Side-chain swaps in a minibinder for a ribonuclease P protein

Target, the ribonuclease P protein component from Planctomycetota: MVTPGGAGLPRCVRLLRPQDFARVYEHRFSAAEGPIVVYAAPNDEPDGRVRLGLSVSRRVGSAVVRNRWKRRLREAFRTVRGGLPAATDLVVVVRGGMPPAGAEGLSQVGAWLVGLARRVTARRGYAAAGAVPSPRDDRGRGRRR

Starting binder, 79 residues: QEELFLLAGSNYDEDFKNEEEYISEPLKTLASFLKYRGMTLDEINAFIKEHMPSIAEKYDFEIEEDKDGEIVGVRVRKK

Modelled complex:
């Protein structure tokens, strides 16, 4: 049973702000395997955590299919996050297909995440190009009174 | 370093025919996200230019809405 806000990843490892997605896309380092593309950029989180953002296109399928993809990706990320490159923001884009099912499917998605993340972050120039300052501009954040 | 790493990094497959198409999908997703949060097209364009300056310098882009104001695409052309 999935409860609201309680079944997924903790908020601290999720990319939730549009500027976080924009920063990863602006870094422009990516790799693809099978149905997914992984974009990566270094982050400046002091504890070296990896964060995950998901993008599942409407052309992938129905809302049911898209939600299954998101759940599978979050499950796989939770399973493999200790083996992912530290201090990295990942955006995973699904470009088609059905989410791999069952325990074998979970292992497959985990392998894609680890393999793609390592491949992207190992490219020459990745860390040097990642000097784009993290957005710390909160002029757009609501001021609560 | 090199935009070739992005293009040569397996991002061109059957679903992406060129670099412009490869860029348009992330922009469409981002634009939809910002629209849902109540931004106007002008604000979305400004956001992309502010937070993605390298992409904005290299590409012209046009955000496409349907009659209901939903983002249905982002047309991208390399300058």

The site combined an exposed helical patch on the target (P18, Q19, F21, A22, Y25, E26) with strand residues Y39 and S55 and several arginines, including R28, R58 and R59. The starting binder laid its first helix across this surface, its second helix against target P18 and Q19, and its third beside target E26 and R28. All structures and binding effects here are model predictions, and experiments might show something different. Each trial was compared with the parent, the best design up to that point.

Trial 1. N11S, in a binder loop, was predicted to leave binding about the same. The asparagine had only grazed target S30, A31 and A32. The shorter serine hydrogen-bonded to target R119 in a shifted pose, but this brought no clear advantage, and N11 was retained.

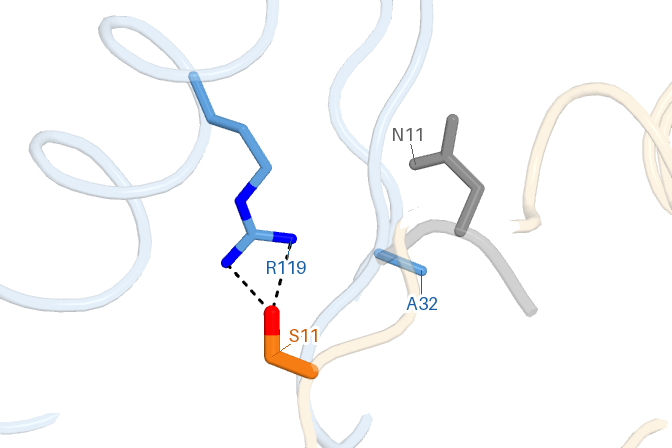
N11S near target A32 and R119, with the old binder laid onto the new pose, the old side chain gray, the new one orange and target residues blue. These views use one predicted model apiece and draw its polar contacts as dashes; the text goes by what most predictions agree on, which may be fewer bonds.

Trial 2. T29I+F47N was expected to be a much weaker binder. In the first helix, T29 had hydrogen-bonded to target S55, and in the second, F47 had rested on target P18 and Q19. The variant had no reliable docked structure. Losing either the hydroxyl or the aromatic ring could have contributed, and both swaps were discarded.

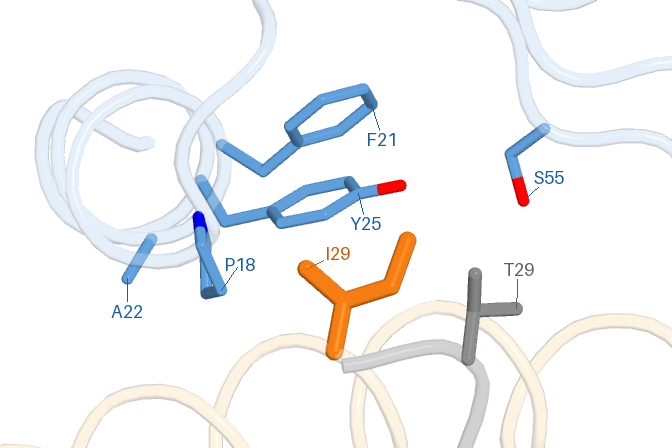
T29I with target P18, F21, A22, Y25 and S55.

Trial 3. Y22F+S54R was predicted to bind more tightly and became the parent. The pose shifted, and the first-helix ring at binder position 22 moved from target Y39 to R28. In the third helix, R54 kept the backbone hydrogen bond to target E26 and replaced serine's side-chain bond with packing. The binder's loop also engaged: N11 lay against target F29 and paired backbone to backbone with S30, while D13 formed a salt bridge with target R119. This broader interface may explain the gain, though neither swap could be credited alone.

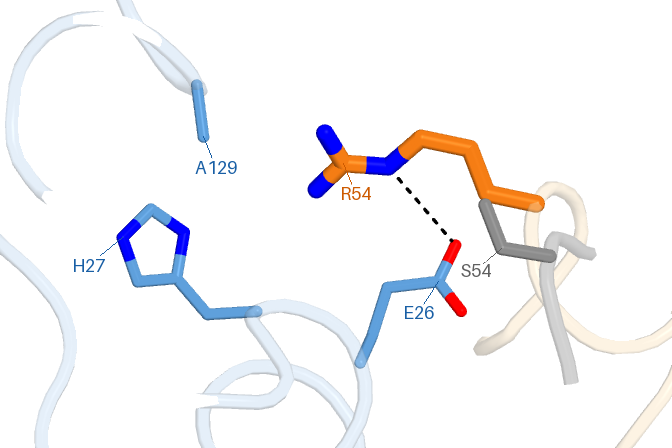
S54R with target E26, H27 and A129.

Trial 4. The loop swap D15Q gave a design expected to be a weaker binder, and it was dropped. Both aspartate and glutamine sat against target A32, so the contacts did not explain the difference. A negative charge may simply suit this arginine-rich surface better than a neutral amide.

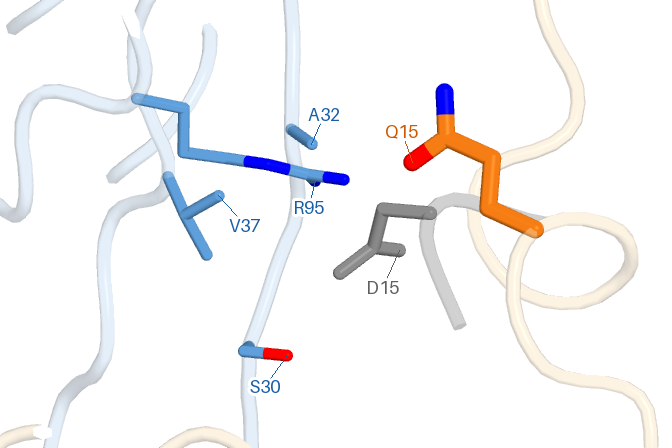
D15Q with target S30, A32, V37 and R95.

Trial 5. With E70T, in another loop, the design was predicted to bind more weakly. E70 had formed a salt bridge with target R58, whereas the short, neutral threonine made no lasting contact. Binder L30 gained packing on target P18, but D15 came off target A32 and I23 off target R28. The lost charge pair was a plausible cause, and E70 stayed.

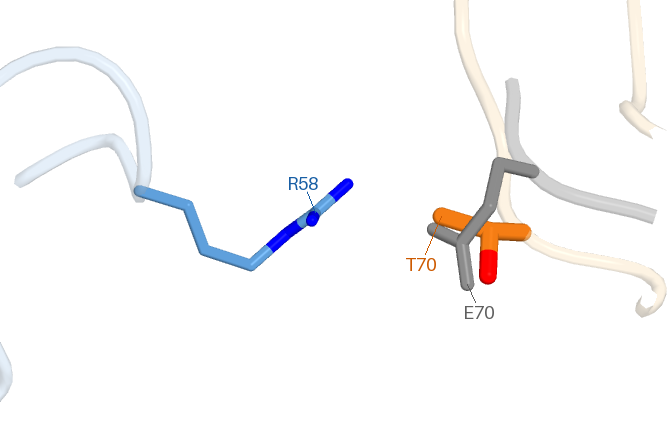
E70T with target R58.

Trial 6. Y12D+E70Q was predicted to bind far more weakly and was set aside. The loop residue Y12 had brushed target S30 and R123, but aspartate held no contact, and Q70 reduced the salt bridge with target R58 to a glancing touch. In the shifted pose, binder E19 paired with target R28, while N11, D13 and D15 lost their contacts with target S30, R119 and A32, respectively. Adding an acid was evidently no guarantee of finding an arginine.

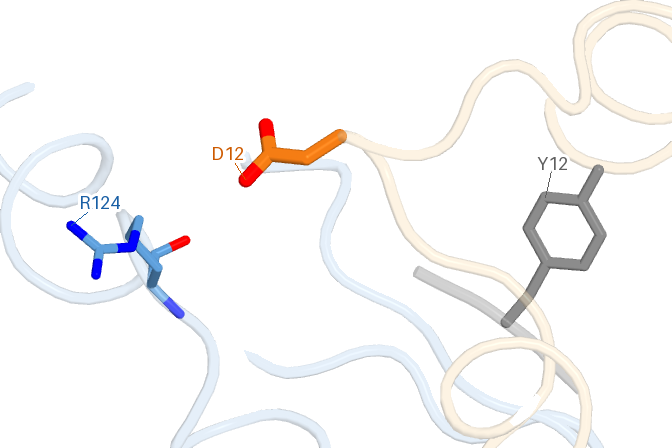
Y12D near target R124, with the old binder laid onto the new pose.

Trial 7. Q1F, at the binder's N-terminus, was expected to make a much weaker binder and was not kept. Neither residue held a steady contact with the target. The pose nevertheless moved, and binder N11 lost its hold on target R28, F29 and S30. Local contacts did not explain why this swap had such reach.

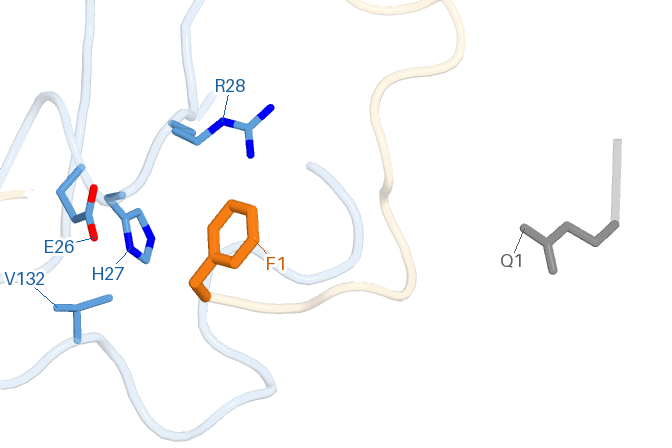
Q1F near target E26, H27, R28 and V132, with the old binder laid onto the new pose.

Trial 8. For Q1E+D15K, much weaker binding was predicted, so the parent stood. Binder position 1 remained unengaged, K15 lost the aspartate's packing on target A32, and D13 came off target A31. Gains by binder N11, L30 and R54 on target R28, P18 and E26 did not compensate. A lysine facing a basic surface was a likely liability, although its effect was not separated from Q1E.

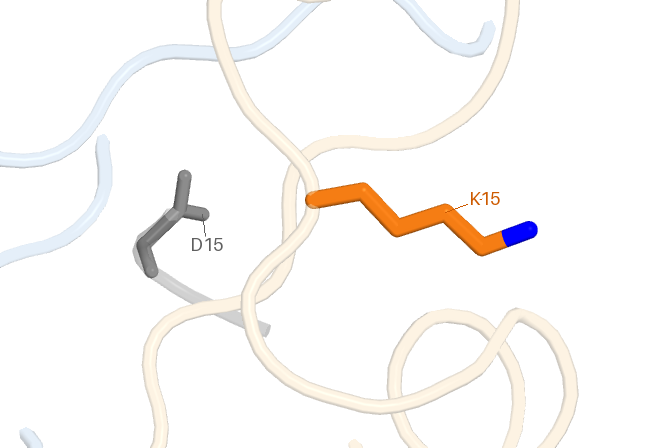
D15K, with the old binder laid onto the new pose and no target residue close enough to be drawn.

Trial 9. K58E, in the third helix, was expected to be a stronger binder and was carried forward. The lysine had placed a positive charge close to target R28, and glutamate formed a salt bridge with that same arginine. Binder R54 also gained a hydrogen bond to the backbone of target E26. Turning repulsion into attraction was the natural reading of this single swap.

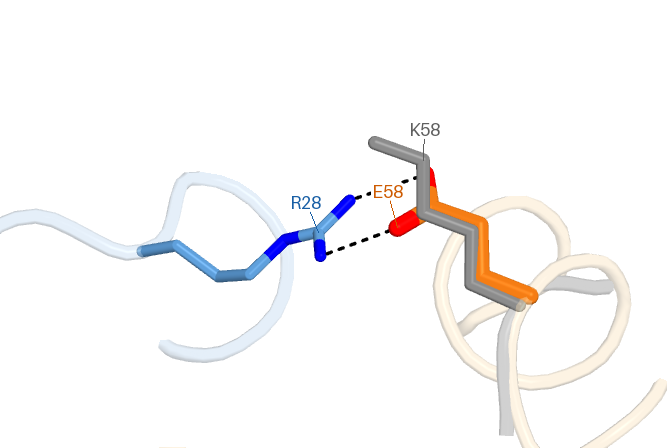
K58E with target R28.

Trial 10. Y12F+K28Y was predicted to bind much more weakly and was rejected. F12 lost the tyrosine's faint contacts with target S30 and R123. In the first helix, binder K28 had sat near the like-charged target R59, and its replacement packed against target S57. Although that repulsion was gone, the pose shifted, breaking binder N11's hydrogen bonds to target R28 and S30 and D13's salt bridge to target R123.

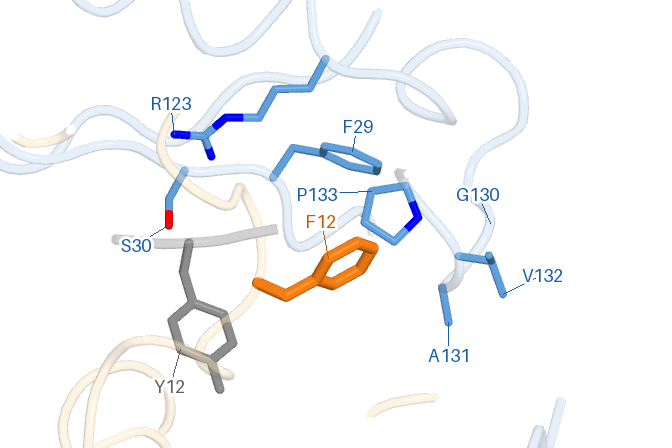
Y12F with target F29, S30, R123, G130, A131, V132 and P133.

Trial 11. F22M+K28E was also expected to be a far weaker binder. Binder E28 did turn the repulsion with target R59 into a salt bridge. However, the pose changed: M22 gave up the ring's packing on target R28 for a backbone hydrogen bond to target Y39, binder I23 left that arginine too, and R54 lost a salt bridge with target E26. Any benefit of the charge reversal may have been masked, and neither swap was kept.

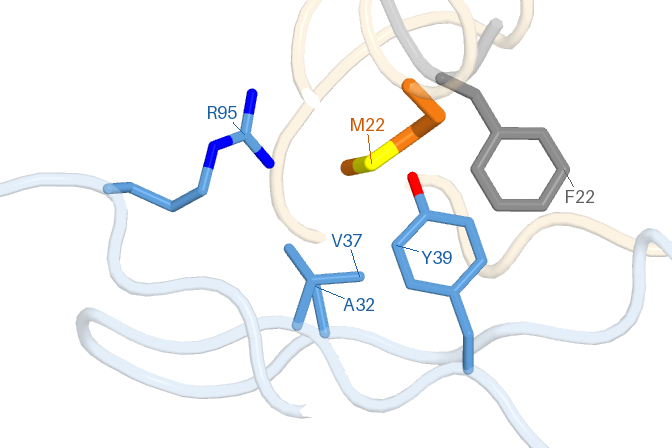
F22M near target A32, V37, Y39 and R95, with the old binder laid onto the new pose.

Trial 12. With F22Y+E70R, predicted binding was much weaker, and the parent was unchanged. Y22 still lay against target R28 and added a hydrogen bond to its backbone, in a shifted pose. Binder E70 had only skimmed target R58 in this parent, and R70 made no lasting contact. Bringing arginine toward arginine was probably unfavorable, but the restored hydroxyl could also have mattered.

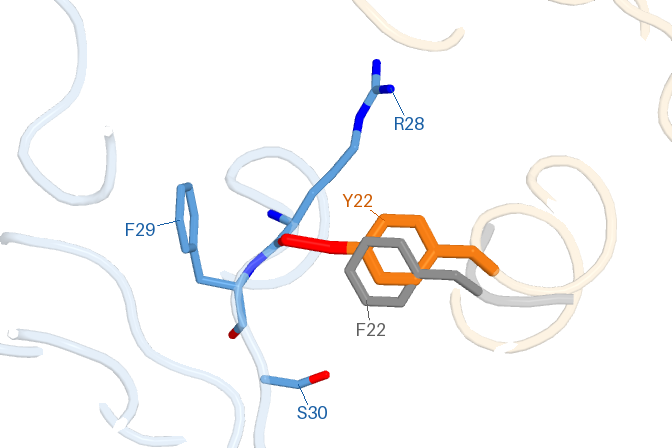
F22Y with target R28, F29 and S30.

Trial 13. The loop swap D13I was predicted to bind far more weakly and was discarded. D13 had packed against target A31, hydrogen-bonded to the backbone of A32 and formed salt bridges with R119 and R123. Isoleucine, whose side chain offers neither charge nor hydrogen bonding, kept none of this. The pose moved, binder N11 lost target F29 and S30, and R54 lost its salt bridge with target E26. The aspartate appeared to anchor the loop.

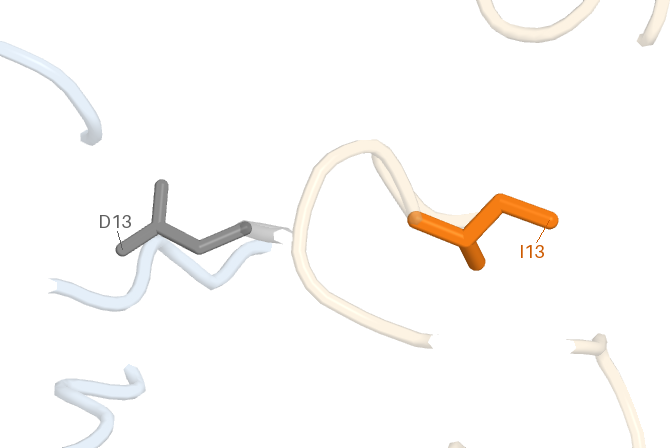
D13I, with the old binder laid onto the new pose and no target residue close enough to be drawn.

Trial 14. D15N+M52P was expected to be a much weaker binder and was not adopted. In the parent, D15 lay against target A32 and paired with R95, while M52, just before the third helix, covered target A22, Y25 and E26. The variant could not be placed on the target with confidence. Asparagine removed a charge, and proline replaced a long, flexible side chain with a backbone constraint; either might have been responsible.

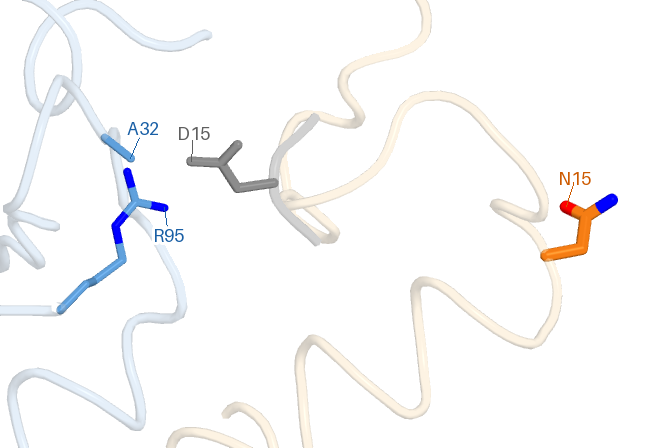
D15N near target A32 and R95, with the variant laid onto the earlier design's pose.

Trial 15. T29N+Y36Q, both in the first helix, was predicted to bind more tightly and became the parent. T29 had by then only grazed target Y25 and S55, and asparagine added a light touch on V93. Y36 had held no steady contact, whereas glutamine just reached target R58. Binder F33 also gained packing on target F21. The helix may have seated better, but these small changes did not show which swap helped.

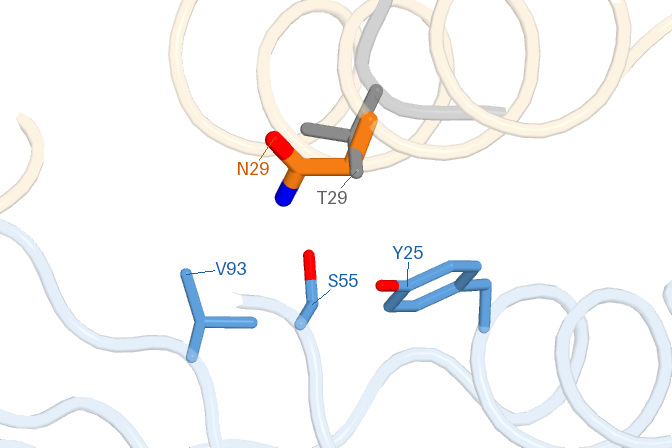
T29N with target Y25, S55 and V93.

Trial 16. F16L+I55V gave a design expected to be a far weaker binder, and both swaps were dropped. In the loop, leucine lost F16's light contacts with target S30 and Y39. In the third helix, valine kept I55's backbone bond to target E26 and its packing on R28. Binder N11 lost its hydrogen bonds to target R28 and S30, which outweighed any relief from R54 leaving that arginine. Perhaps F16 had supported the loop.

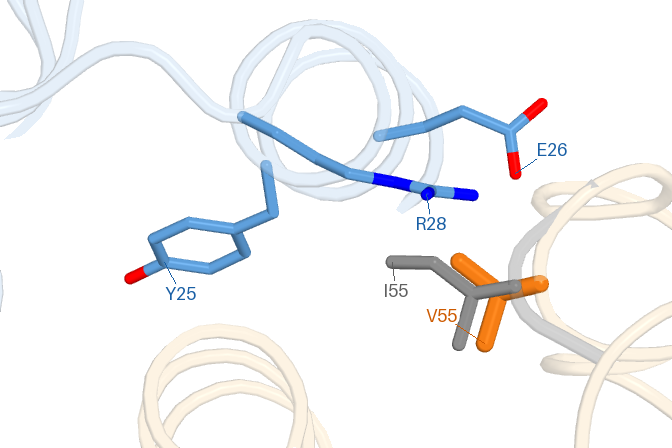
I55V with target Y25, E26 and R28.

Trial 17. P26G+F33Y, in the first helix, was predicted to bind more weakly and was not kept. Binder P26 had nestled against target Y25 and Y39, which glycine scarcely reached. Y33 preserved the packing on target P18 and F21. Binder E19, N29 and I55 gained contacts with target R28, Y25 and E26, respectively. Losing the proline ring seemed the likelier cause, though the added hydroxyl was not tested alone.

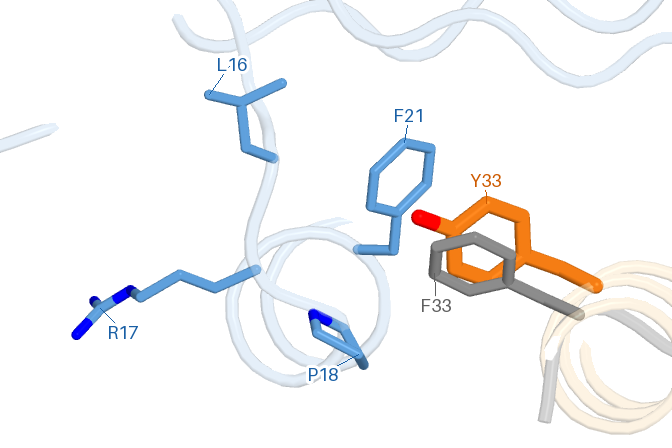
F33Y with target L16, R17, P18 and F21.

Trial 18. N29D was expected to be a much weaker binder, so N29 stayed. Aspartate replaced light contacts with target Y25, S55 and V93 by a hydrogen bond to S55, and binder I55 gained packing on target E26. But the pose shifted, costing binder N11 its bonds to target R28 and S30, and D13 its salt bridge with target R123. A charge may be poorly accommodated among these uncharged neighbors.

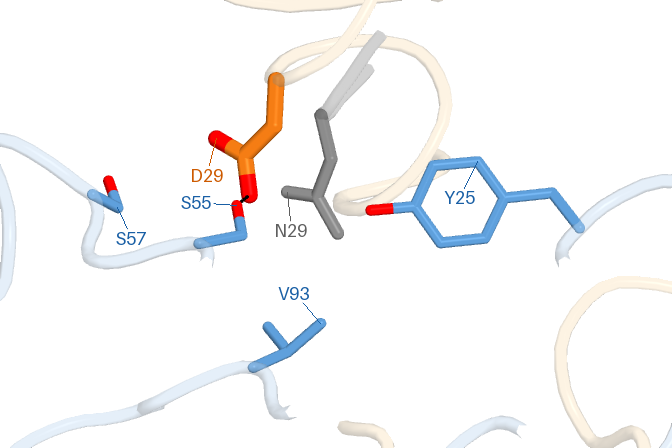
N29D with target Y25, S55, S57 and V93.

Trial 19. F22I+E58K was predicted to bind far more weakly and was rejected. Both swaps faced target R28: isoleucine barely reached it where the ring had packed, and lysine turned the salt bridge back into repulsion. Binder I55 gained packing on target E26, but N11 again lost its bonds to target R28 and S30. The result agreed with trial 9, while leaving the share of F22I unresolved.

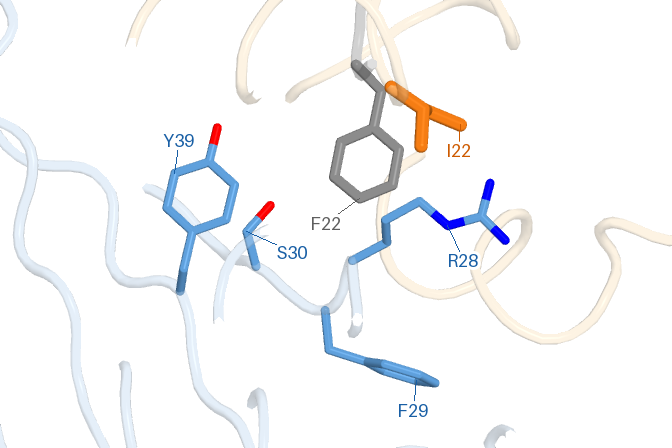
F22I with target R28, F29, S30 and Y39.

The best design was that of trial 15, carrying Y22F+T29N+Y36Q+S54R+K58E. It had a confidently modelled interface and was predicted to bind much more tightly than the start.

Final binder: QEELFLLAGSNYDEDFKNEEEFISEPLKNLASFLKQRGMTLDEINAFIKEHMPRIAEEYDFEIEEDKDGEIVGVRVRKK

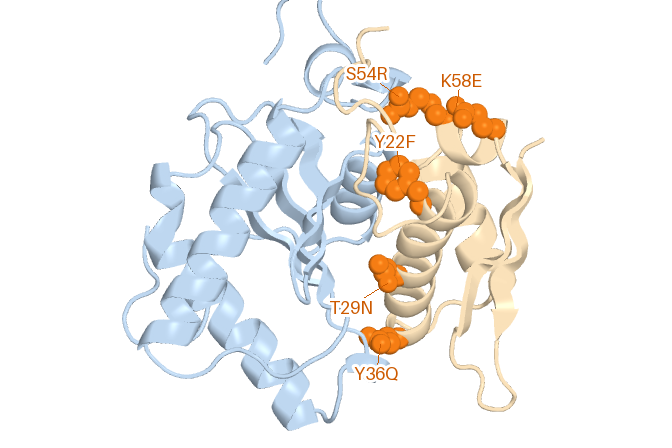
The whole final complex, with the target pale blue, the binder pale orange and side chains that differ from the start as orange spheres.

For this target, the predictions favored acids placed against particular arginines: binder D13 at target R119 and R123, D15 at R95, E58 at R28 and E70 at R58. Single swaps supported the acid at all four positions. Binder N11 tied the loop to target R28 through S30, and many designs with much weaker predicted binding had lost part of that attachment.

The favored designs also covered the target's helical patch with nonpolar groups: binder L30, F33, L34 and F47 around target P18, M52 across A22, Y25 and E26, and P26 against Y25 and Y39. Binder F22, I23 and I55 packed against target R28, while R54 engaged target E26. These side chains were changed only in pairs or not at all, so their individual importance was less certain.

The predictions favored neutral asparagine over aspartate at binder position 29. They argued against removing the paired acids, placing lysine at binder position 58, or putting phenylalanine at the N-terminus, and against accepting a new hydrogen bond or salt bridge at the cost of the wider interface.